The target was a bacterial SpoVG family protein.

Target sequence: MNITEVHVRMNARGKLRAFASITIDGWFVVRGLKVIEKVTGDLFVAMPTRDDNGRDICHPVHQQGRAYLTERVLAAYETTARGARDRDRQPTEGAQPQADA

Starting minibinder sequence: SSLERLRAEARVILEAFVEAEPDGSAEEILRDFLSNFIAQNFPGGRVSDEEREVLRNVVREVLPGVSDAVFDEILDDVARSQ

Structure prediction before any mutation:
């Protein structure tokens, strides 16, 4: 199993730092992952829910898979966060588009 | 002290779930939070009585519409899935 894409959408404020989506093997997309900053400053990656029943529809089934997914999401987050910090030296006119494509 | 760290982490993360799910019911938000939190902090689903009480108190404070009975039912369900 390979994560072939990760997309990160930064959140402006608070401990909820970003949302993410991942593409698995170029075939299957999981949307709505959350990147949350813990009290320690470490990051917590949460799997999404899809419906109003609040039941999980996808999640890693073992710790090795969870670690791999977490590493890939956090790597993309750090790259995106670095780019966002660089853009903070500019006027707000440069707000990023959030179009899903 | 480990219980104090648990309480602080659980509160911060649960509050982030509330922020991320503005249209979610309290029960939906709670289940999503516990599913993720237990999987990462309590492998095997083993939660002590003291740890459960800490989590219950955090949930009372952040999601006051959730009864203790609903909390315990959801936590048991999530822990069993580990």
């Amino acid at each position: 199993m390979n994560i072939t894409e990760v997309h990160v959408r930064m959140n402006a404020r608070g401990k909820l730092r970003a949302f993410a989506s991942i593409t698995i093997d170029g075939w299957f997309v999981v949307r709505g992952l959350k990147v949350i900053e813990k009290v320690t400053g470490d990051l917590f990656v949460a799997m999404p829910t899809r419906d109003d029943n609040g039941r999980d529809i996808c999640h890693p089934v073992h710790q090795q898979g969870r670690a791999y997914l977490t590493e890939r999401v956090l790597a993309a987050y750090e790259t995106t966060a670095r780019g966002a910090r660089d853009r903070d030296r500019q006027p707000t006119e440069g707000a990023q588009p959030q179009a899903d494509a | 002290s480990s219980l104090e760290r648990l309480r602080a982490e659980a509160r911060v993360i649960l509050e982030a779930f509330v922020e991320a799910e503005p249209d979610g019911s309290a029960e939906e938000i709670l289940r999503d939070f516990l599913s993720n939190f237990i999987a990462q902090n309590f492998p095997g689903g083993r939660v002590s009585d003291e740890e459960r009480e800490v989590l219950r108190n955090v949930v009372r404070e952040v999601l006051p519409g959730v009864s203790d009975a609903v909390f315990d039912e959801i936590l048991d369900d999530v822990a069993r899935s580990q």

All structures and binding effects described here were computed, and none was measured experimentally.

## Mutant 1: Glu9Leu/Arg31Gln

Binder Glu9, in helix 1, lay against target Lys38 and Val39 and hydrogen-bonded to the backbone of Val39 and Thr40. Binder Arg31, in helix 2, had no consistent partner. In the prediction, Glu9Leu/Arg31Gln appeared to compromise binding severely, and the starting sequence remained the working design. No reliable binding mode emerged. Leucine cannot make side-chain hydrogen bonds, a plausible cause, but this mutant did not separate the two substitutions.

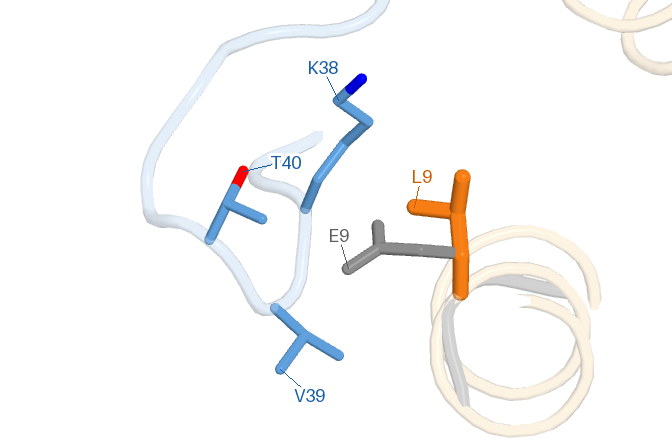
Glu9Leu overlaid on the earlier design's pose, with the old side chain in gray, the new one in orange and target Lys38, Val39 and Thr40 in blue. Dashes in these pictures mark polar contacts in a single prediction; some don't hold up in repeat predictions, and the text doesn't count them.

## Mutant 2: Phe37Tyr

Binder Phe37, in helix 2, only grazed target Phe44. The Phe37Tyr mutant looked like a step backward in predicted binding and was set aside. The tyrosine rested on Phe44, while binder Glu9 exchanged its hold on target Val39 and Thr40 for a salt bridge with Lys38. Accommodating the added hydroxyl may have shifted the binder.

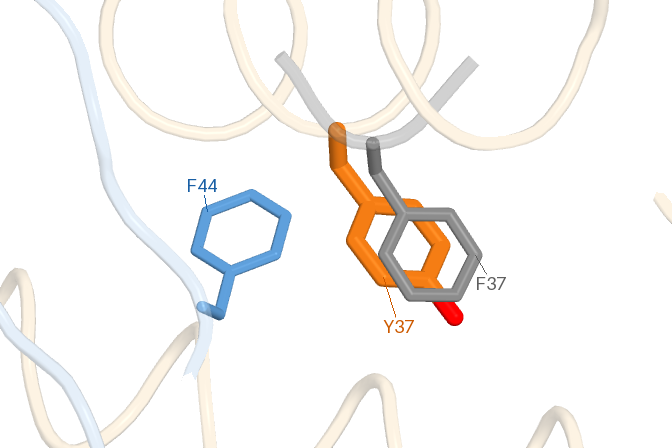
Phe37Tyr beside target Phe44.

## Mutant 3: Ile13Tyr/Glu28Gln

Binder Ile13, in helix 1, sat among target Ile36, Lys38 and Phe44, and binder Glu28, in helix 2, brushed target Asp51, Asn53 and Gly54. Judged against the working design, Ile13Tyr/Glu28Gln conferred greatly diminished predicted binding and was discarded. The binder could not be placed with confidence. A bulky tyrosine may not fit the largely hydrophobic site of Ile13, although neither substitution was tested alone.

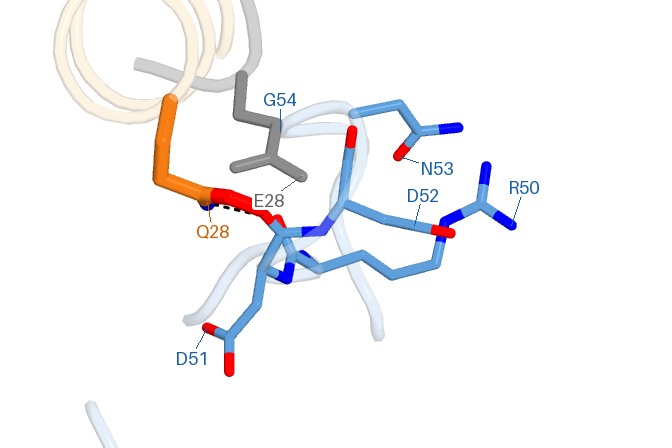
Glu28Gln beside target residues Arg50 to Gly54.

## Mutant 4: Gly24Lys/Glu28Phe

Binder Gly24, in a loop, made no lasting contact, and Glu28 lay at the fringe of target Asp51, Asn53 and Gly54. Gly24Lys/Glu28Phe yielded a binder predicted to be tighter, which became the working design. Lys24 hydrogen-bonded to the backbone of target Asp51, and Phe28 covered the target loop from Asp51 to Gly54. Elsewhere, binder Ala8, Ala16 and Phe37 gained contacts, while Glu19 and Ala20 lost some. Replacing a carboxylate with a broad ring and adding a positive charge probably suited this acidic stretch, but the share of each substitution was unresolved.

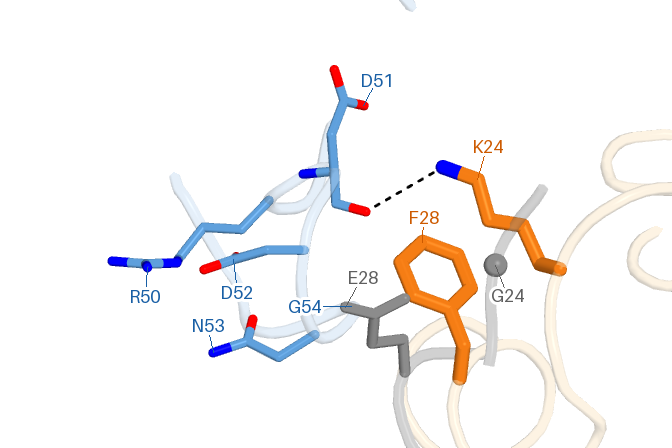
Gly24Lys/Glu28Phe with target residues Arg50 to Gly54.

## Mutant 5: Arg31Ile

Binder Arg31 now rested against target Gly54 and Arg55, close to the positive charge of the latter. Following Arg31Ile, the modelled complex showed impaired binding, and the substitution was dropped. Isoleucine kept both neighbours, and binder Phe28 reached target Arg50. Removing the like charge was thus insufficient, perhaps because a branched hydrocarbon suited this polar loop poorly.

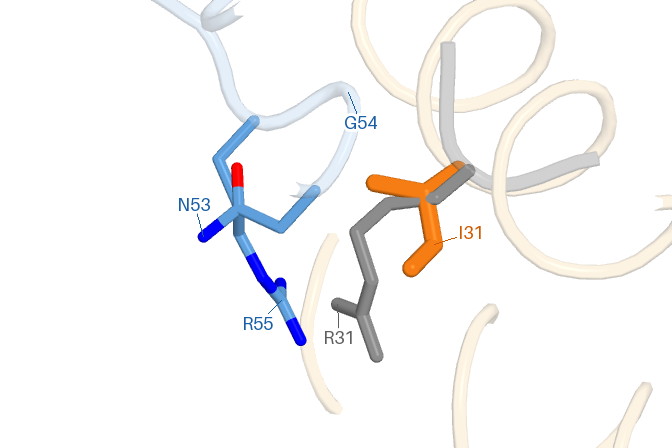
Arg31Ile with target Asn53, Gly54 and Arg55.

## Mutant 6: Phe17Glu

Binder Phe17, in helix 1, lay across the target strands at Lys34, Ile36, Phe44 and Ala46. For predicted binding, Phe17Glu was highly detrimental, so phenylalanine stayed. No dependable arrangement of the complex was found. Exchanging the ring for a charge on a mostly nonpolar surface probably cost more than any attraction to Lys34 could repay.

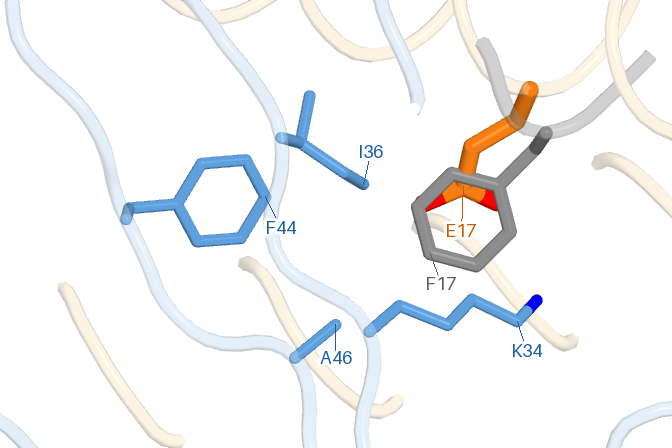
Phe17Glu with target Lys34, Ile36, Phe44 and Ala46.

## Mutant 7: Ala16Val

Binder Ala16, in helix 1, touched target Lys15, Leu16 and Ile36. According to the prediction, Ala16Val appeared to weaken binding sharply, and it was not kept. The position of the binder became uncertain. The space probably held little more than a methyl group, and valine is also less favorable than alanine in a helix.

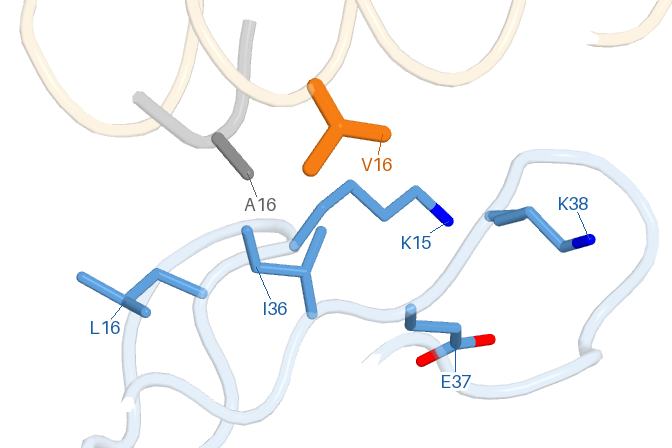
Ala16Val with target Lys15, Leu16 and Ile36 to Lys38.

## Mutant 8: Arg31Gln

Binder Arg31 contacted target Gly54 and the similarly charged Arg55. The Arg31Gln mutant looked like an improvement in computed binding and became the working design. Glutamine preserved both contacts, and binder Lys24 formed a salt bridge with target Asp51. It probably relieved repulsion while remaining polar, unlike isoleucine. This result also pointed to Glu9Leu as the liability in mutant 1, although the backgrounds differed.

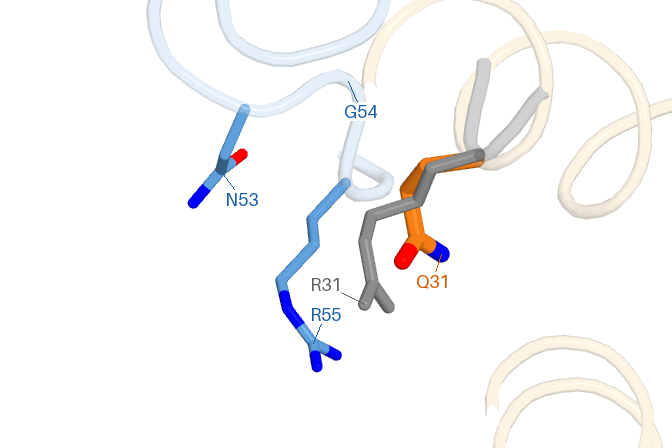
Arg31Gln with target Asn53, Gly54 and Arg55.

## Mutant 9: Arg5Gln/Asn36Asp

Binder Arg5, in helix 1, had no regular target partner. Binder Asn36, in helix 2, lay on target Phe44 and Ala46 and hydrogen-bonded to the Met47 backbone. Relative to the working design, Arg5Gln/Asn36Asp conferred much weaker predicted binding and was rejected. No trustworthy interface resulted. Aspartate lacks the amide hydrogen-bond donor and would put a charge beside nonpolar residues, making it the likelier cause, though it was not isolated.

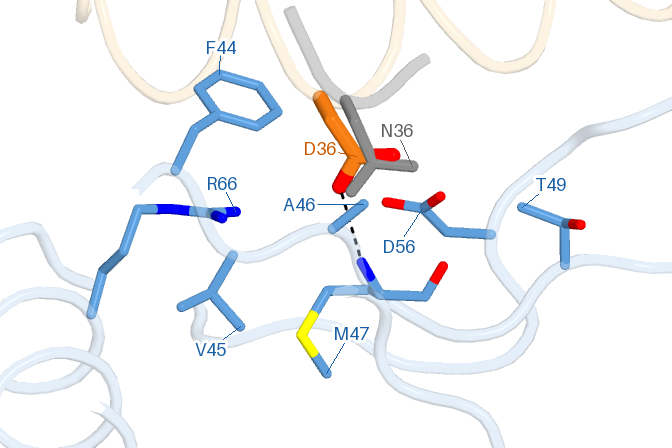
Asn36Asp with target Phe44 to Met47, Thr49, Asp56 and Arg66.

## Mutant 10: Glu19Asp

Binder Glu19, in helix 1, hydrogen-bonded to the backbone of target Leu16. Applied to this design, Glu19Asp yielded a binder predicted to be far looser and was not adopted. Aspartate touched target Lys15 but lost the hydrogen bond, and binder Glu9 moved from target Val39 into a salt bridge with Lys38. Since the charge was unchanged, the shorter reach was the probable cause.

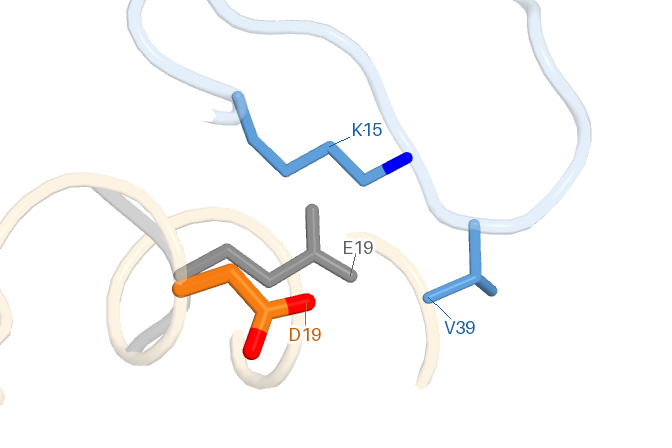
Glu19Asp with target Lys15 and Val39, the old binder overlaid on the new pose.

## Mutant 11: Asn36Gly

Binder Asn36 joined packing against target Phe44 and Ala46 with a hydrogen bond to the Met47 backbone. Following Asn36Gly, the complex showed severely impaired predicted binding, and asparagine was retained. The binder had no well-defined placement. Glycine presumably gave up the side-chain interactions and may also have destabilized helix 2.

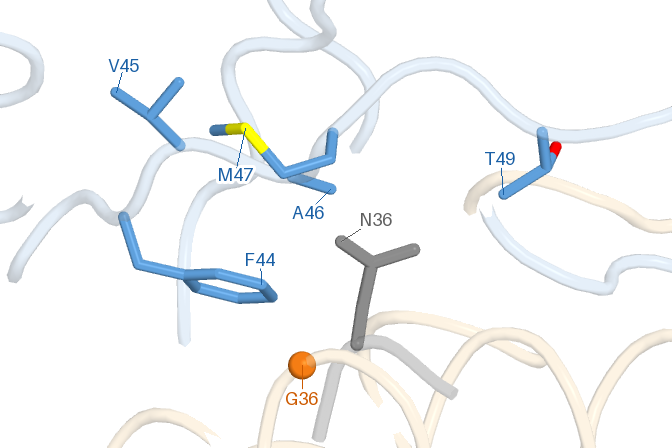
Asn36Gly with target Phe44 to Met47 and Thr49.

## Mutant 12: Pro43Leu

Binder Pro43, in the loop after helix 2, did not consistently touch the target. For modelled binding, Pro43Leu was strongly detrimental, and the working design stood. Leucine reached target Gln63, but binder Glu9 lost target Val39 and binder Phe17 lost target Lys34. Proline restricts the backbone and may have maintained a loop shape that helped to position the helices.

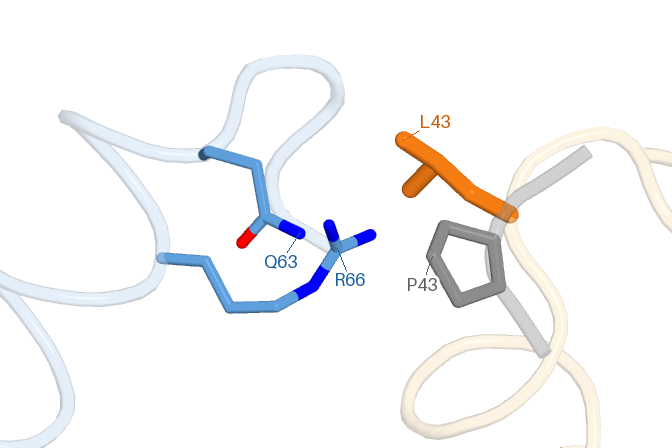
Pro43Leu with target Gln63 and Arg66.

## Mutant 13: Ala16Leu

The methyl group of binder Ala16 faced target Lys15, Leu16 and Ile36. In the computation, Ala16Leu appeared to compromise binding greatly, and alanine stayed. No convincing complex was obtained. Because leucine is well tolerated in helices, crowding was the simplest explanation for both this result and that with valine.

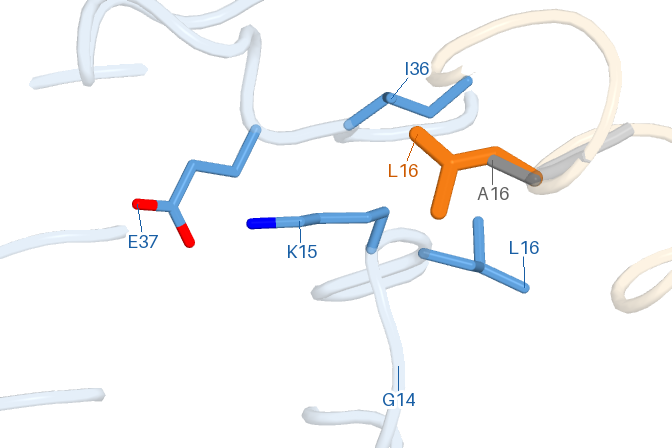
Ala16Leu overlaid on the earlier design's pose, with target Gly14 to Leu16, Ile36 and Glu37.

## Mutant 14: Asp32Ser

Binder Asp32, in helix 2, formed a salt bridge with target Lys34 and both touched and hydrogen-bonded to Thr49. The Asp32Ser mutant looked like an advance in predicted binding and became the working design. Serine kept the Thr49 interactions without the salt bridge, and binder Phe17 lost contact with target Phe44. These contacts did not explain the gain. One possibility was that a small neutral hydroxyl cost less to remove from water than a carboxylate.

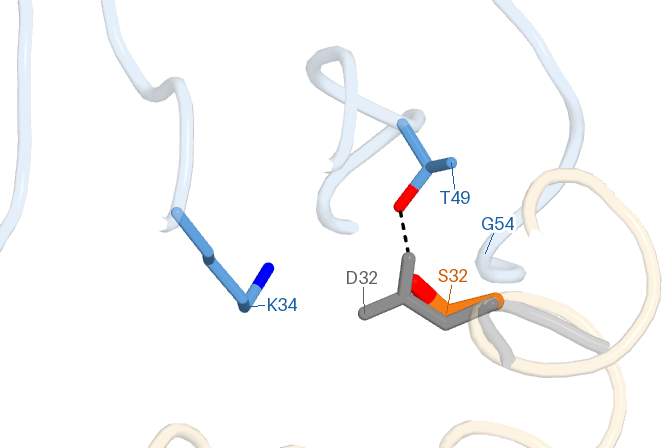
Asp32Ser with target Lys34, Thr49 and Gly54.

## Mutant 15: Ser35Pro

Binder Ser35, in helix 2, made only glancing contact with target Thr49, Gly54, Arg55 and Asp56. Compared with the working design, Ser35Pro conferred far poorer computed binding and was discarded. Proline found no stable partner, binder Asp77 lost its salt bridge with target Arg55, and binder Phe17 exchanged target Lys34 for Phe44. Lacking a backbone amide hydrogen, proline probably distorted the helix.

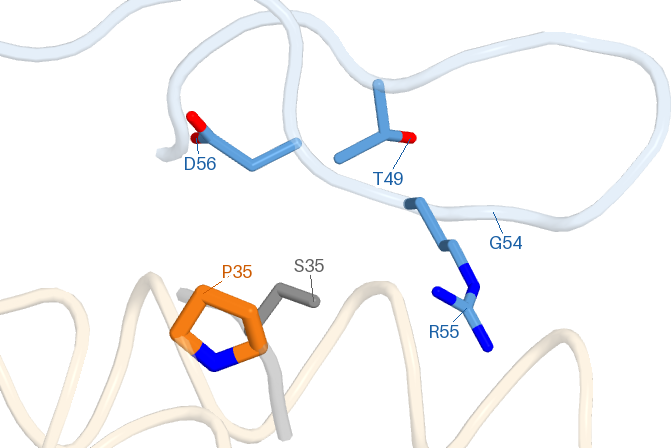
Ser35Pro with target Thr49, Gly54, Arg55 and Asp56.

## Mutant 16: Ile13Val

Binder Ile13 contacted target Ile36, Lys38 and Phe44. Ile13Val yielded a binder expected to be much looser and was not carried forward. Valine reached only Phe44, and binder Val12 and Ala16 lost their contacts with the target loop bearing Lys15 and Leu16. The smaller side chain probably underfilled the site and let helix 1 shift. Together with mutant 3, this suggested a narrow tolerance for size.

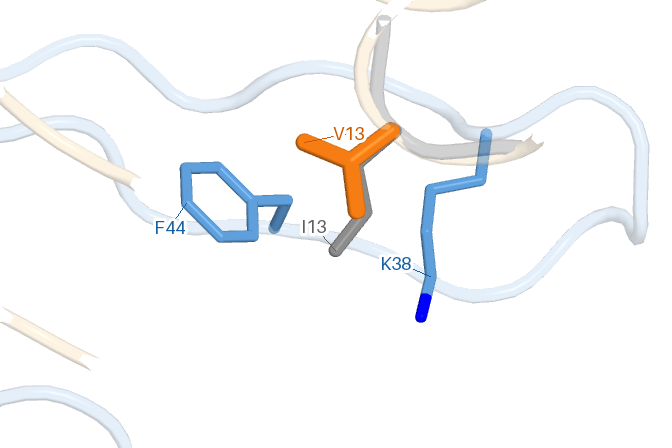
Ile13Val with target Lys38 and Phe44, the old binder overlaid on the new pose.

## Mutant 17: Glu19Gln

Binder Glu19 was linked to the target by a hydrogen bond to the Leu16 backbone. Following Glu19Gln, the complex showed improved predicted binding, and the mutant became the working design. Glutamine lay against Leu16 and hydrogen-bonded to the backbone of target Arg13. Binder Glu21 also settled against target Lys34, while binder Ala16 left target Lys15. Glutamine retained the length that aspartate lacked and added a hydrogen-bond donor, which probably suited this loop.

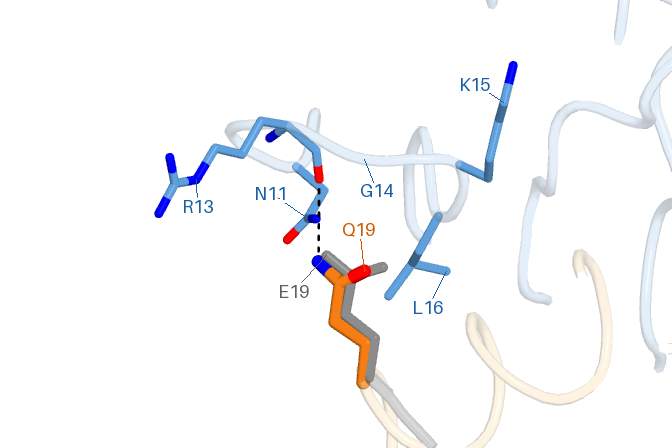
Glu19Gln with target Asn11 and Arg13 to Leu16.

## Mutant 18: Phe37Asp

Binder Phe37 rested against target Phe44. For predicted binding, Phe37Asp was markedly detrimental, and the working design was unchanged. Aspartate scarcely reached Phe44, and binder Glu21 no longer lay against target Lys34. Taken with the milder loss from tyrosine, this suggested a preference for a wholly nonpolar ring.

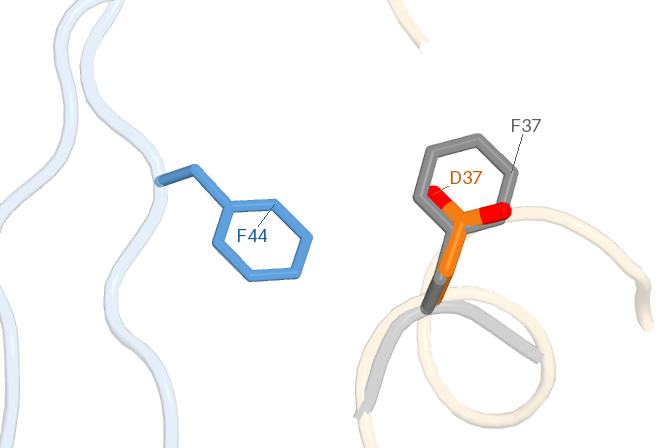
Phe37Asp beside target Phe44.

## Final design

The best design was mutant 17, carrying Glu19Gln/Gly24Lys/Glu28Phe/Arg31Gln/Asp32Ser. It was predicted to bind far better than the starting design, and its interface was modelled with confidence.

Final sequence: SSLERLRAEARVILEAFVQAEPDKSAEFILQSFLSNFIAQNFPGGRVSDEEREVLRNVVREVLPGVSDAVFDEILDDVARSQ

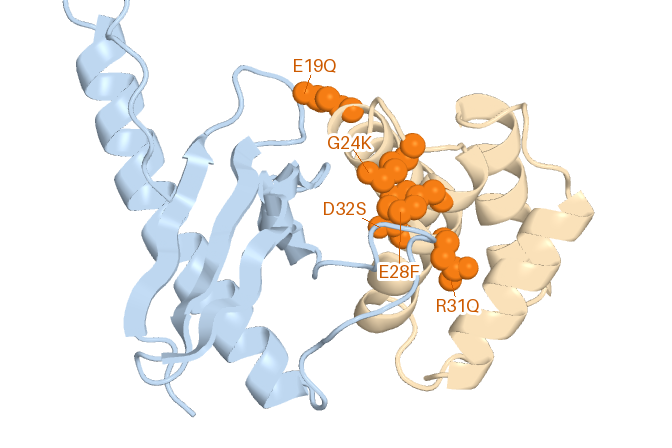
The whole final complex, with the target in pale blue, the binder in pale orange and the side chains that differ from the start as orange spheres.

## What the target favored

The predictions favored a closely fitted nonpolar core over target Leu16, Ile36, Phe44 and Ala46. In the binder, this meant isoleucine at 13, alanine at 16 and phenylalanine at 17 and 37, flanked by Val12 and Ala20, which were not varied. Around the core, they favored polar side chains able to reach the target backbone: binder Glu9 to target Val39, Gln19 to Arg13, and Asn36 to Met47. Binder Gln40, also untested, made a similar bond to target Val45.

Along the target loop from Thr49 to Arg55, the favored binder residues were lysine at 24 together with phenylalanine at 28, a neutral amide at 31 and a small hydroxyl at 32. Every predicted gain came from outside the core and included the replacement of a charged side chain by a neutral one. An extra contact or salt bridge was not in itself a sign of improvement.

The predictions argued against enlarging binder position 16, shortening 13 or 19, placing an acid at 17 or 37, or putting isoleucine at 31. They also disfavored giving up Asn36 or, probably, Glu9, introducing proline into helix 2, and replacing Pro43 in the loop that followed it.